Tuning a minibinder against a bacterial DUF1801 protein

The starting design is a helical minibinder of 74 residues, modelled against the strands and loops of a bacterial DUF1801 domain-containing protein. All structures here are computed, and each reported effect reflects a prediction of the interface rather than a measurement.

Target sequence: MKTTANPKIDAWLDRAVQWQVEMRALRKILLQLPLQEELKWAKPCYTANGKNIVIMQPFKQQLALLFFQGSRLSDPAGVLCEQGPNSRLARRLEFTSVAGIEKLKPLVQNYV

Starting design: SGDDWSDVDGMSREELVERMAEVFEDMVDKGAEDIYAEMLEYFEVLNPELRDLLKRDPELVREVIAAARRRRAQ

Predicted structure:
């Protein structure tokens, strides 16, 4: 299990105006997983086997992980949210604090 | 607020094309079919209604790619 820290994501985080501490905490979790880290669509994007797995997306009201085709795993805590009325394949986890990120760490690890 | 695409209903087509072109400017070295696939994946997670619009409006796809290429050239 290893992800090499990408310097483009280092720079992207250094420029963050919102959620910077939270995004660094979330990145620490993602870097422990067997993913590749790249800057794509102007955001941190995590891939495996040439497929997009998750992007880190800051919004005004919350920080999110947006999962591509993440509905294959069970959601026993009911914390995944649909991305909009027509999204049938993508799920998101939403965070507003470092404490919330640490609480949901096992779920993030399970969905990857 | 461009990252959540919540304001899309108030945009003209020209504004929508330019907003999308900003997102995909970094991949214009790819072929058009590859850029289209990336556009669909991006909107799958950001705004599925726009993904569906791109699927049914191939001229919009071409307009966005052309605009992204013009942005890169500037």

The binder's V23, F24, M27, E41 and Y42 gather around target W41, a loop tryptophan. Along the binder's second helix, E38 forms a salt bridge with target K40, E41 hydrogen bonds to target N52, V45 rests on target L66, F68 and A90, and L46 meets target Q57, F59 and L66. Binder D4 lies against target F59, and binder P48 against target N86 and S87.

The first mutant, S6E, ranks better than the starting design. The serine, in the binder's N-terminal loop, has no lasting contact with the target, whereas glutamate lies against target F59, and binder D3 gains a backbone hydrogen bond to target K43. The longer side chain probably helps settle this loop on the target. S6E is carried forward.

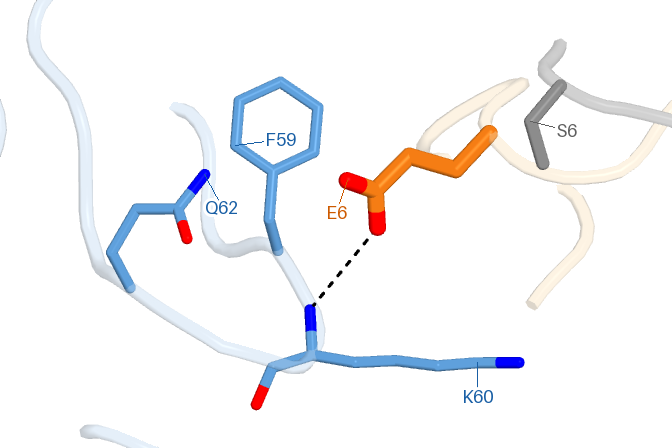
S6E near target F59, K60 and Q62, with the old side chain in gray, the new one in orange and target residues in blue. The close-ups each come from a single predicted structure, whose polar contacts are dashed; some don't hold up in repeat predictions, and the text doesn't count them.

L46P is predicted to weaken binding greatly. The leucine in the second helix touches target Q57 and L66, and with proline the model finds no reliable placement for the binder. Proline lacks both leucine's reach and a backbone NH, so it may disturb the helix as well as remove contacts.

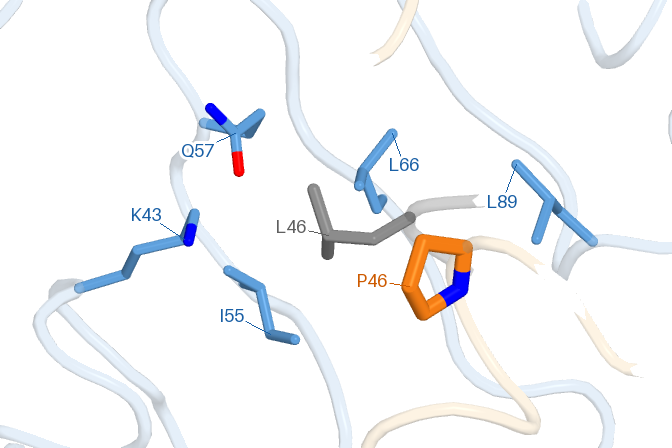
L46P with target K43, I55, Q57, L66 and L89.

M27H leaves predicted affinity about the same. The loop methionine only grazes target W41, while histidine contacts target K40 and W41 and hydrogen bonds to the W41 backbone. Binder E6 gains a salt bridge with target K60 and binder D52 a hydrogen bond to target N86, but the E38 bridge to target K40 disappears. These changes may offset one another, and the mutation is set aside.

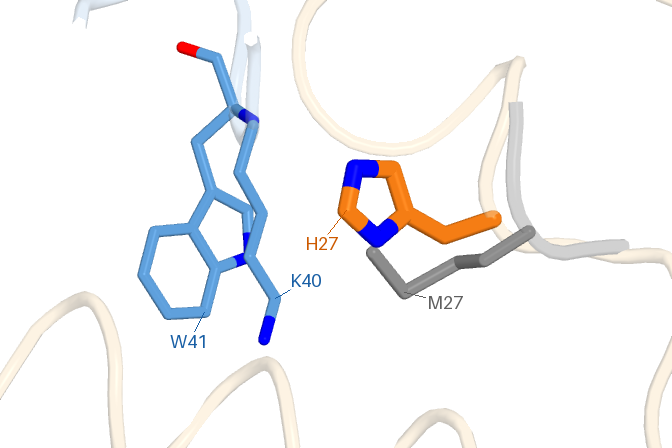
M27H beside target K40 and W41.

G10E+E41Y+E49S ranks far worse than the best design so far. Binder position 10 stays clear of the target, and serine at 49 gives up a faint touch on target N86. Tyrosine at 41 keeps the glutamate's hydrogen bond to target N52 and its contact with F68, and adds W41, which binder E38 now also engages. The contacts do not explain the drop, and no single mutation can be blamed.

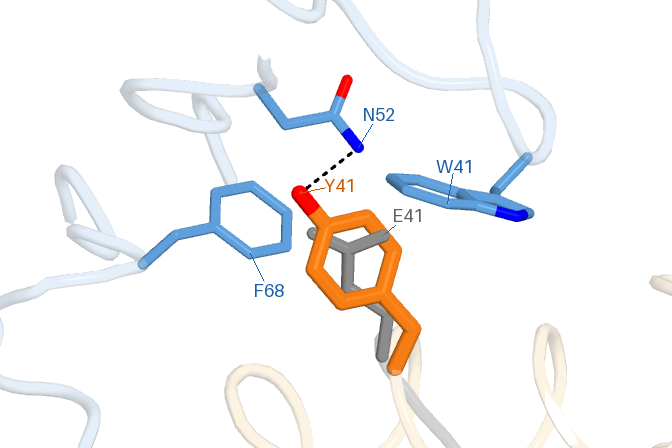
E41Y with target W41, N52 and F68.

E49S alone makes no appreciable difference to the ranking and is not kept. Losing the third helix's marginal contact with target N86 seems to cost little. This points to G10E, E41Y or the combination as the source of the previous loss.

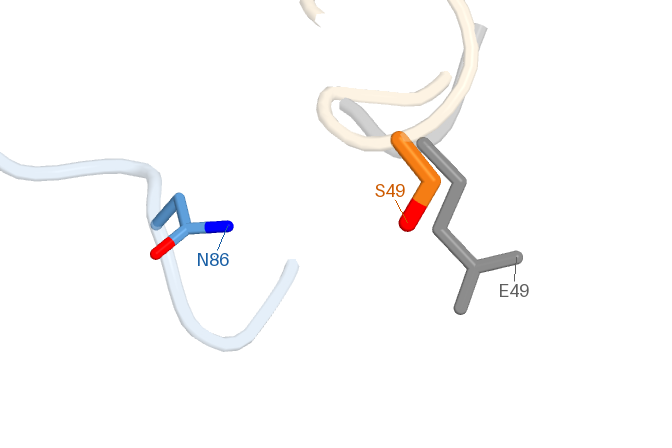
E49S near target N86.

With V23I, predicted binding holds steady. Valine and isoleucine both lean on target W41 from the first helix, and the extra carbon finds no new partner. Either branched hydrophobic side chain appears to serve, and valine stays.

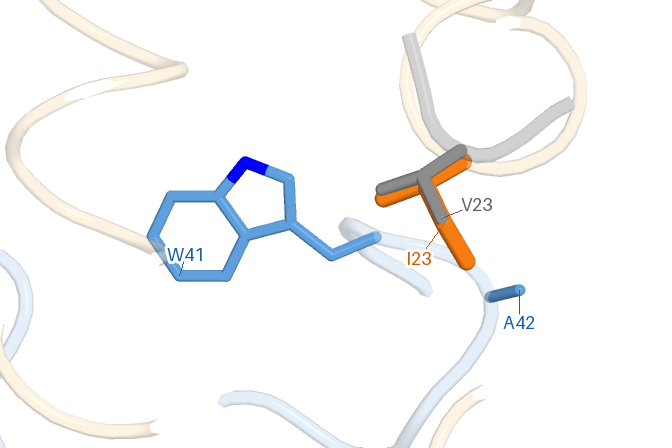
V23I beside target W41 and A42.

D4E is expected to hurt. Aspartate in the N-terminal loop sits against target F59, while glutamate instead forms a salt bridge with target K43 and a hydrogen bond to Q57. Binder D26 gains a hydrogen bond to the target W41 backbone, but E6 leaves F59 and D3 loses its backbone bond to K43. The new polar contacts apparently do not repay the loss of the loop's earlier arrangement.

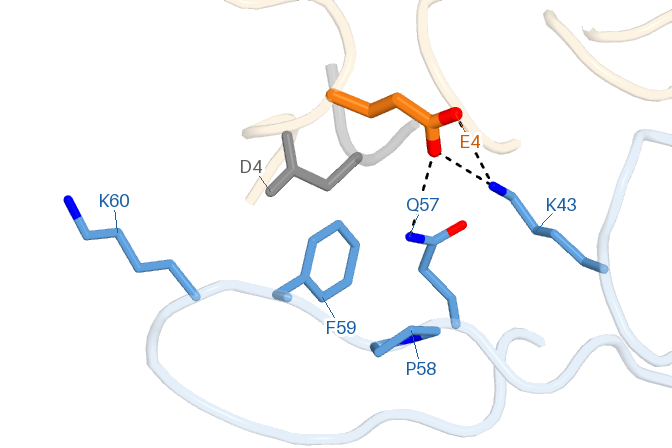
D4E with target K43, Q57, P58, F59 and K60.

W5F brings a predicted gain. Neither aromatic side chain makes steady contact with the target from this loop position. Elsewhere, binder Y42 now reaches target I55, and L46 adds contact with target F59 and a backbone hydrogen bond to R92. The effect looks indirect, with the smaller ring perhaps letting the second helix seat more closely. The best design so far now carries W5F+S6E.

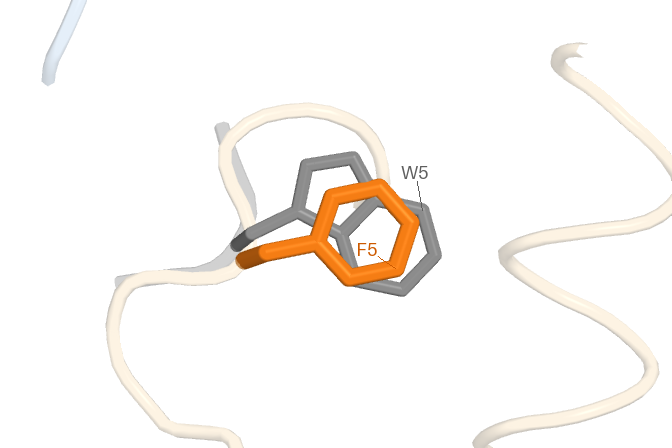
W5F, with no target residue close enough to be drawn.

On this new background, M27H ranks about level with the best design so far. Histidine again replaces a glancing contact on target W41 with contacts to K40 and W41 and a hydrogen bond to the W41 backbone. Binder E38 adds a backbone hydrogen bond to target W41, and P48 meets target S87. The added contacts bring no clear benefit, so methionine remains.

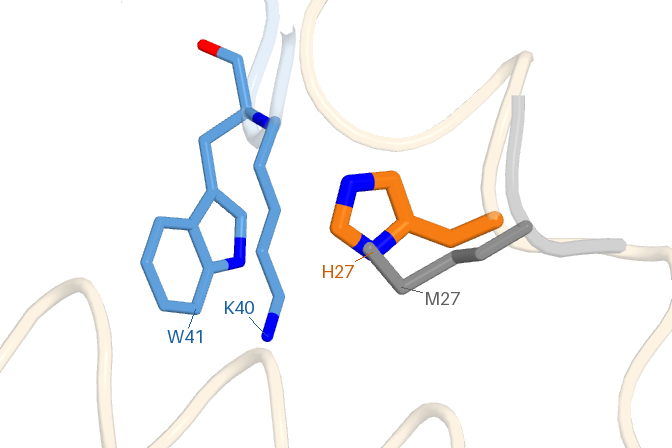
M27H in the W5F+S6E design, beside target K40 and W41.

F24Y causes a large predicted loss. Both rings touch target W41 from the first helix, but with tyrosine, binder E38 loses its salt bridge to target K40, and Y42 loses its hydrogen bond and packing with target K43. The added hydroxyl may fit poorly in a snug, nonpolar spot and displace these neighbors.

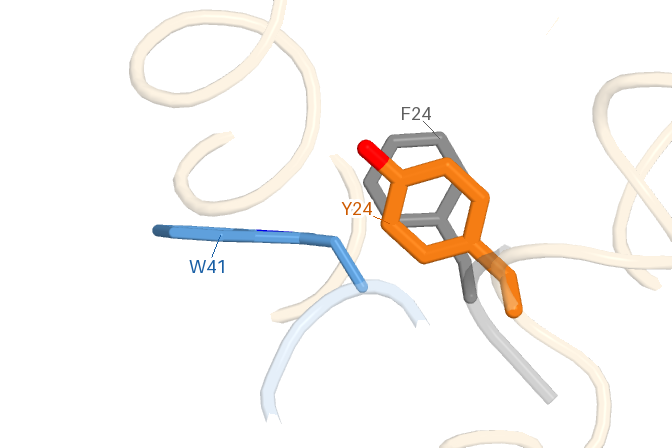
F24Y against target W41.

When E41Y is made alone, predicted affinity falls. Glutamate in the second helix hydrogen bonds to target N52 and touches F68. Tyrosine keeps F68 and adds target W41, but here makes no bond to N52. That may contribute, though it cannot be the whole story, since the earlier triple mutant kept the bond and still ranked far worse.

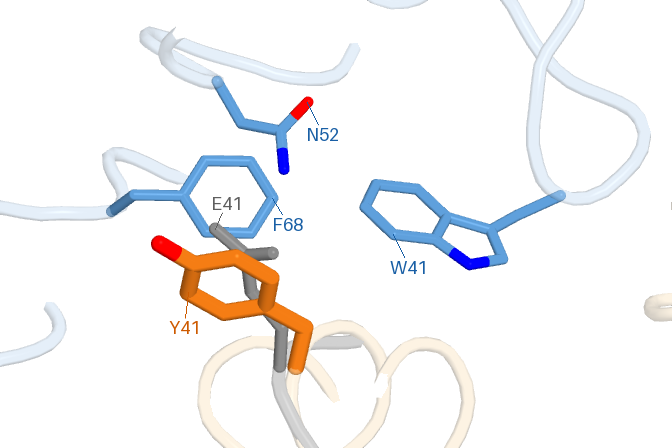
E41Y as a single mutation, with target W41, N52 and F68.

V45Q also ranks worse. Valine in the second helix sits on target L66 and F68 and makes a backbone hydrogen bond to R92, whereas glutamine retains only F68. A long polar side chain is probably a poor match for this hydrophobic patch on the target.

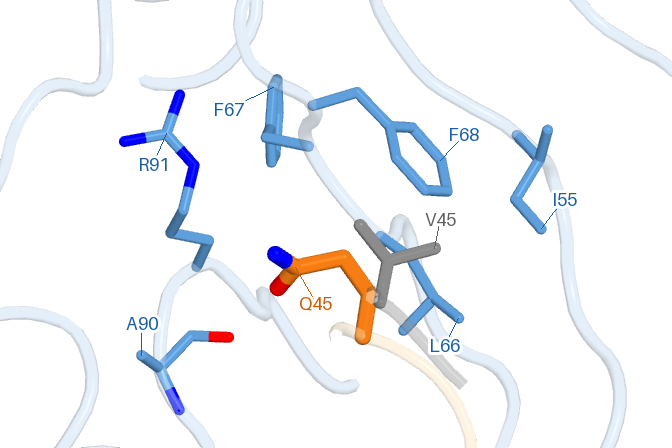
V45Q with target I55, L66, F67, F68, A90 and R91.

Y42I is predicted to be roughly neutral and is not adopted. The tyrosine in the second helix contacts target W41, K43 and I55 and hydrogen bonds to K43, while isoleucine keeps only W41. Hydrophobic contact with the tryptophan may be most of what this position needs. It also suggests that the lost K43 contacts do not by themselves explain the F24Y result.

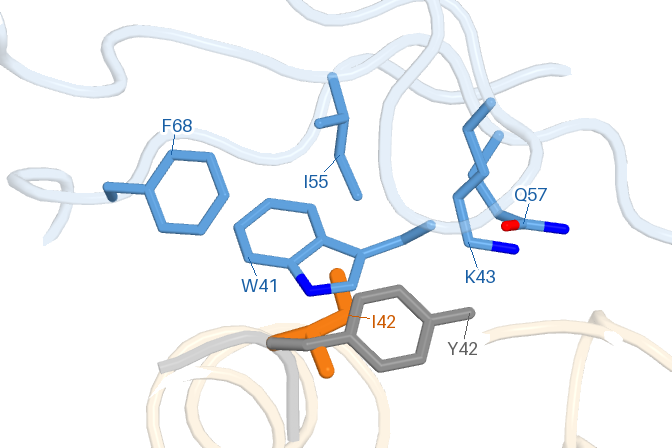
Y42I with target W41, K43, I55, Q57 and F68.

L53R has no clear effect on predicted binding. Neither residue engages the target from this third-helix position, and the only new contact is between binder P48 and target S87. The added charge seems to find no partner, and leucine stays.

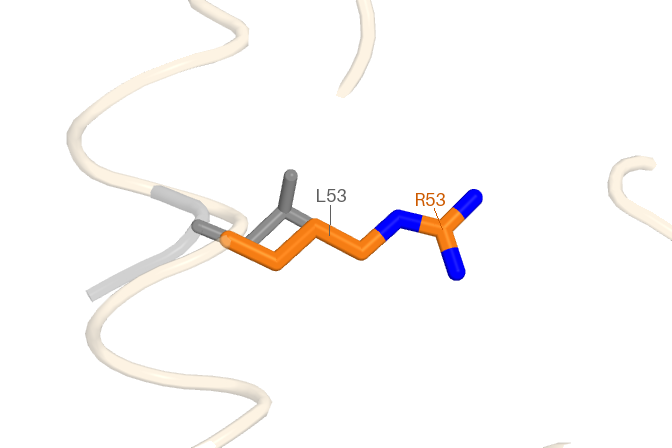
L53R, with no target residue near enough to be drawn.

A32I+E41Q+L46F is expected to hurt badly. Binder position 32 remains away from the target. Glutamine at 41 loses the hydrogen bond to target N52 and the contact with F68, only brushing W41 and N52. Phenylalanine at 46 keeps target Q57 and L66 and reaches K43 and I55, but gives up F59 and the backbone bond to R92. The binder settles differently, with D4 and E6 leaving target F59 and Y42 no longer resting on target K43. The bulkier ring could be responsible, but the three mutations are not separated.

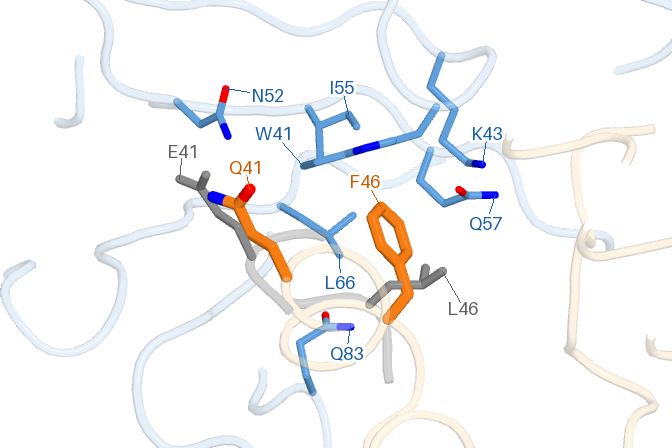
L46F and E41Q with target W41, K43, N52, I55, Q57, L66 and Q83.

M27H+Y36F+E41Y is predicted to strengthen binding and is kept. Histidine again contacts target K40 and W41 and bonds to the W41 backbone, where methionine only grazes W41. Tyrosine at 41 adds target W41 while preserving the F68 contact and N52 hydrogen bond. Neither residue at binder position 36 touches the target. Binder E38 trades its salt bridge with target K40 for packing and a hydrogen bond with W41. The group may enclose the tryptophan more fully, but the credit belongs to the combination: alone, M27H is neutral, E41Y ranks worse, and Y36F is untested.

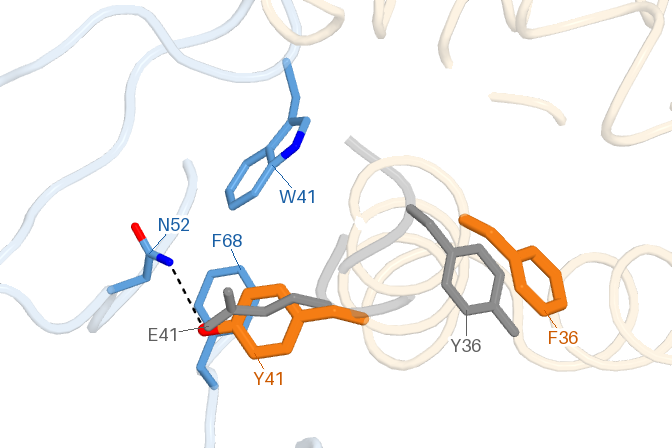
E41Y and Y36F with target W41, N52 and F68.

The best design overall carries W5F+S6E+M27H+Y36F+E41Y. It ranks far better than the start, and its interface is predicted with confidence.

Final design: SGDDFEDVDGMSREELVERMAEVFEDHVDKGAEDIFAEMLYYFEVLNPELRDLLKRDPELVREVIAAARRRRAQ

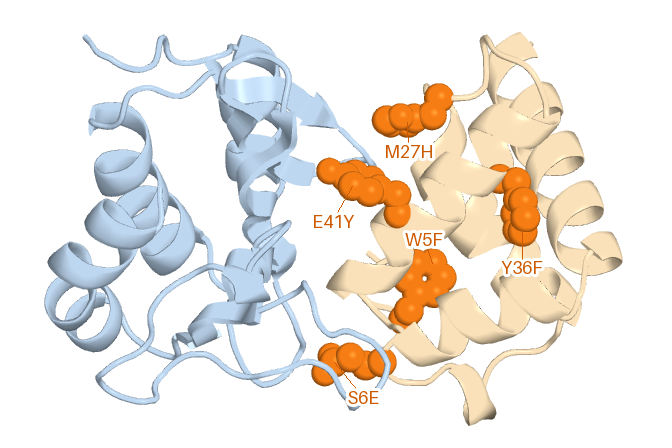
The final complex, with the target in pale blue, the binder in pale orange and the side chains that differ from the start as orange spheres.

The predictions favor a binder that surrounds target W41, with valine or isoleucine at binder position 23, phenylalanine rather than tyrosine at 24, and tyrosine or isoleucine at 42. Binder H27 and Y41 join this group, with Y41 also reaching target N52 and F68, but they are favored only as a set with F36. Along the second helix, the preference is for a compact hydrophobic valine at 45 by target F68 and leucine at 46 by target Q57 and F59. Target F59 and the nearby lysines K43 and K60 suit the binder's acidic loop, with aspartate at 4 and glutamate at 6, helped by phenylalanine at 5.

The predictions argue against proline at binder position 46, glutamine at 45, tyrosine at 24, glutamate at 4 and tyrosine at 41 on its own, while the substitutions at 49 and 53 matter little. Extra contacts do not reliably improve the ranking, so each mutation is best judged together with what it does to its neighbors.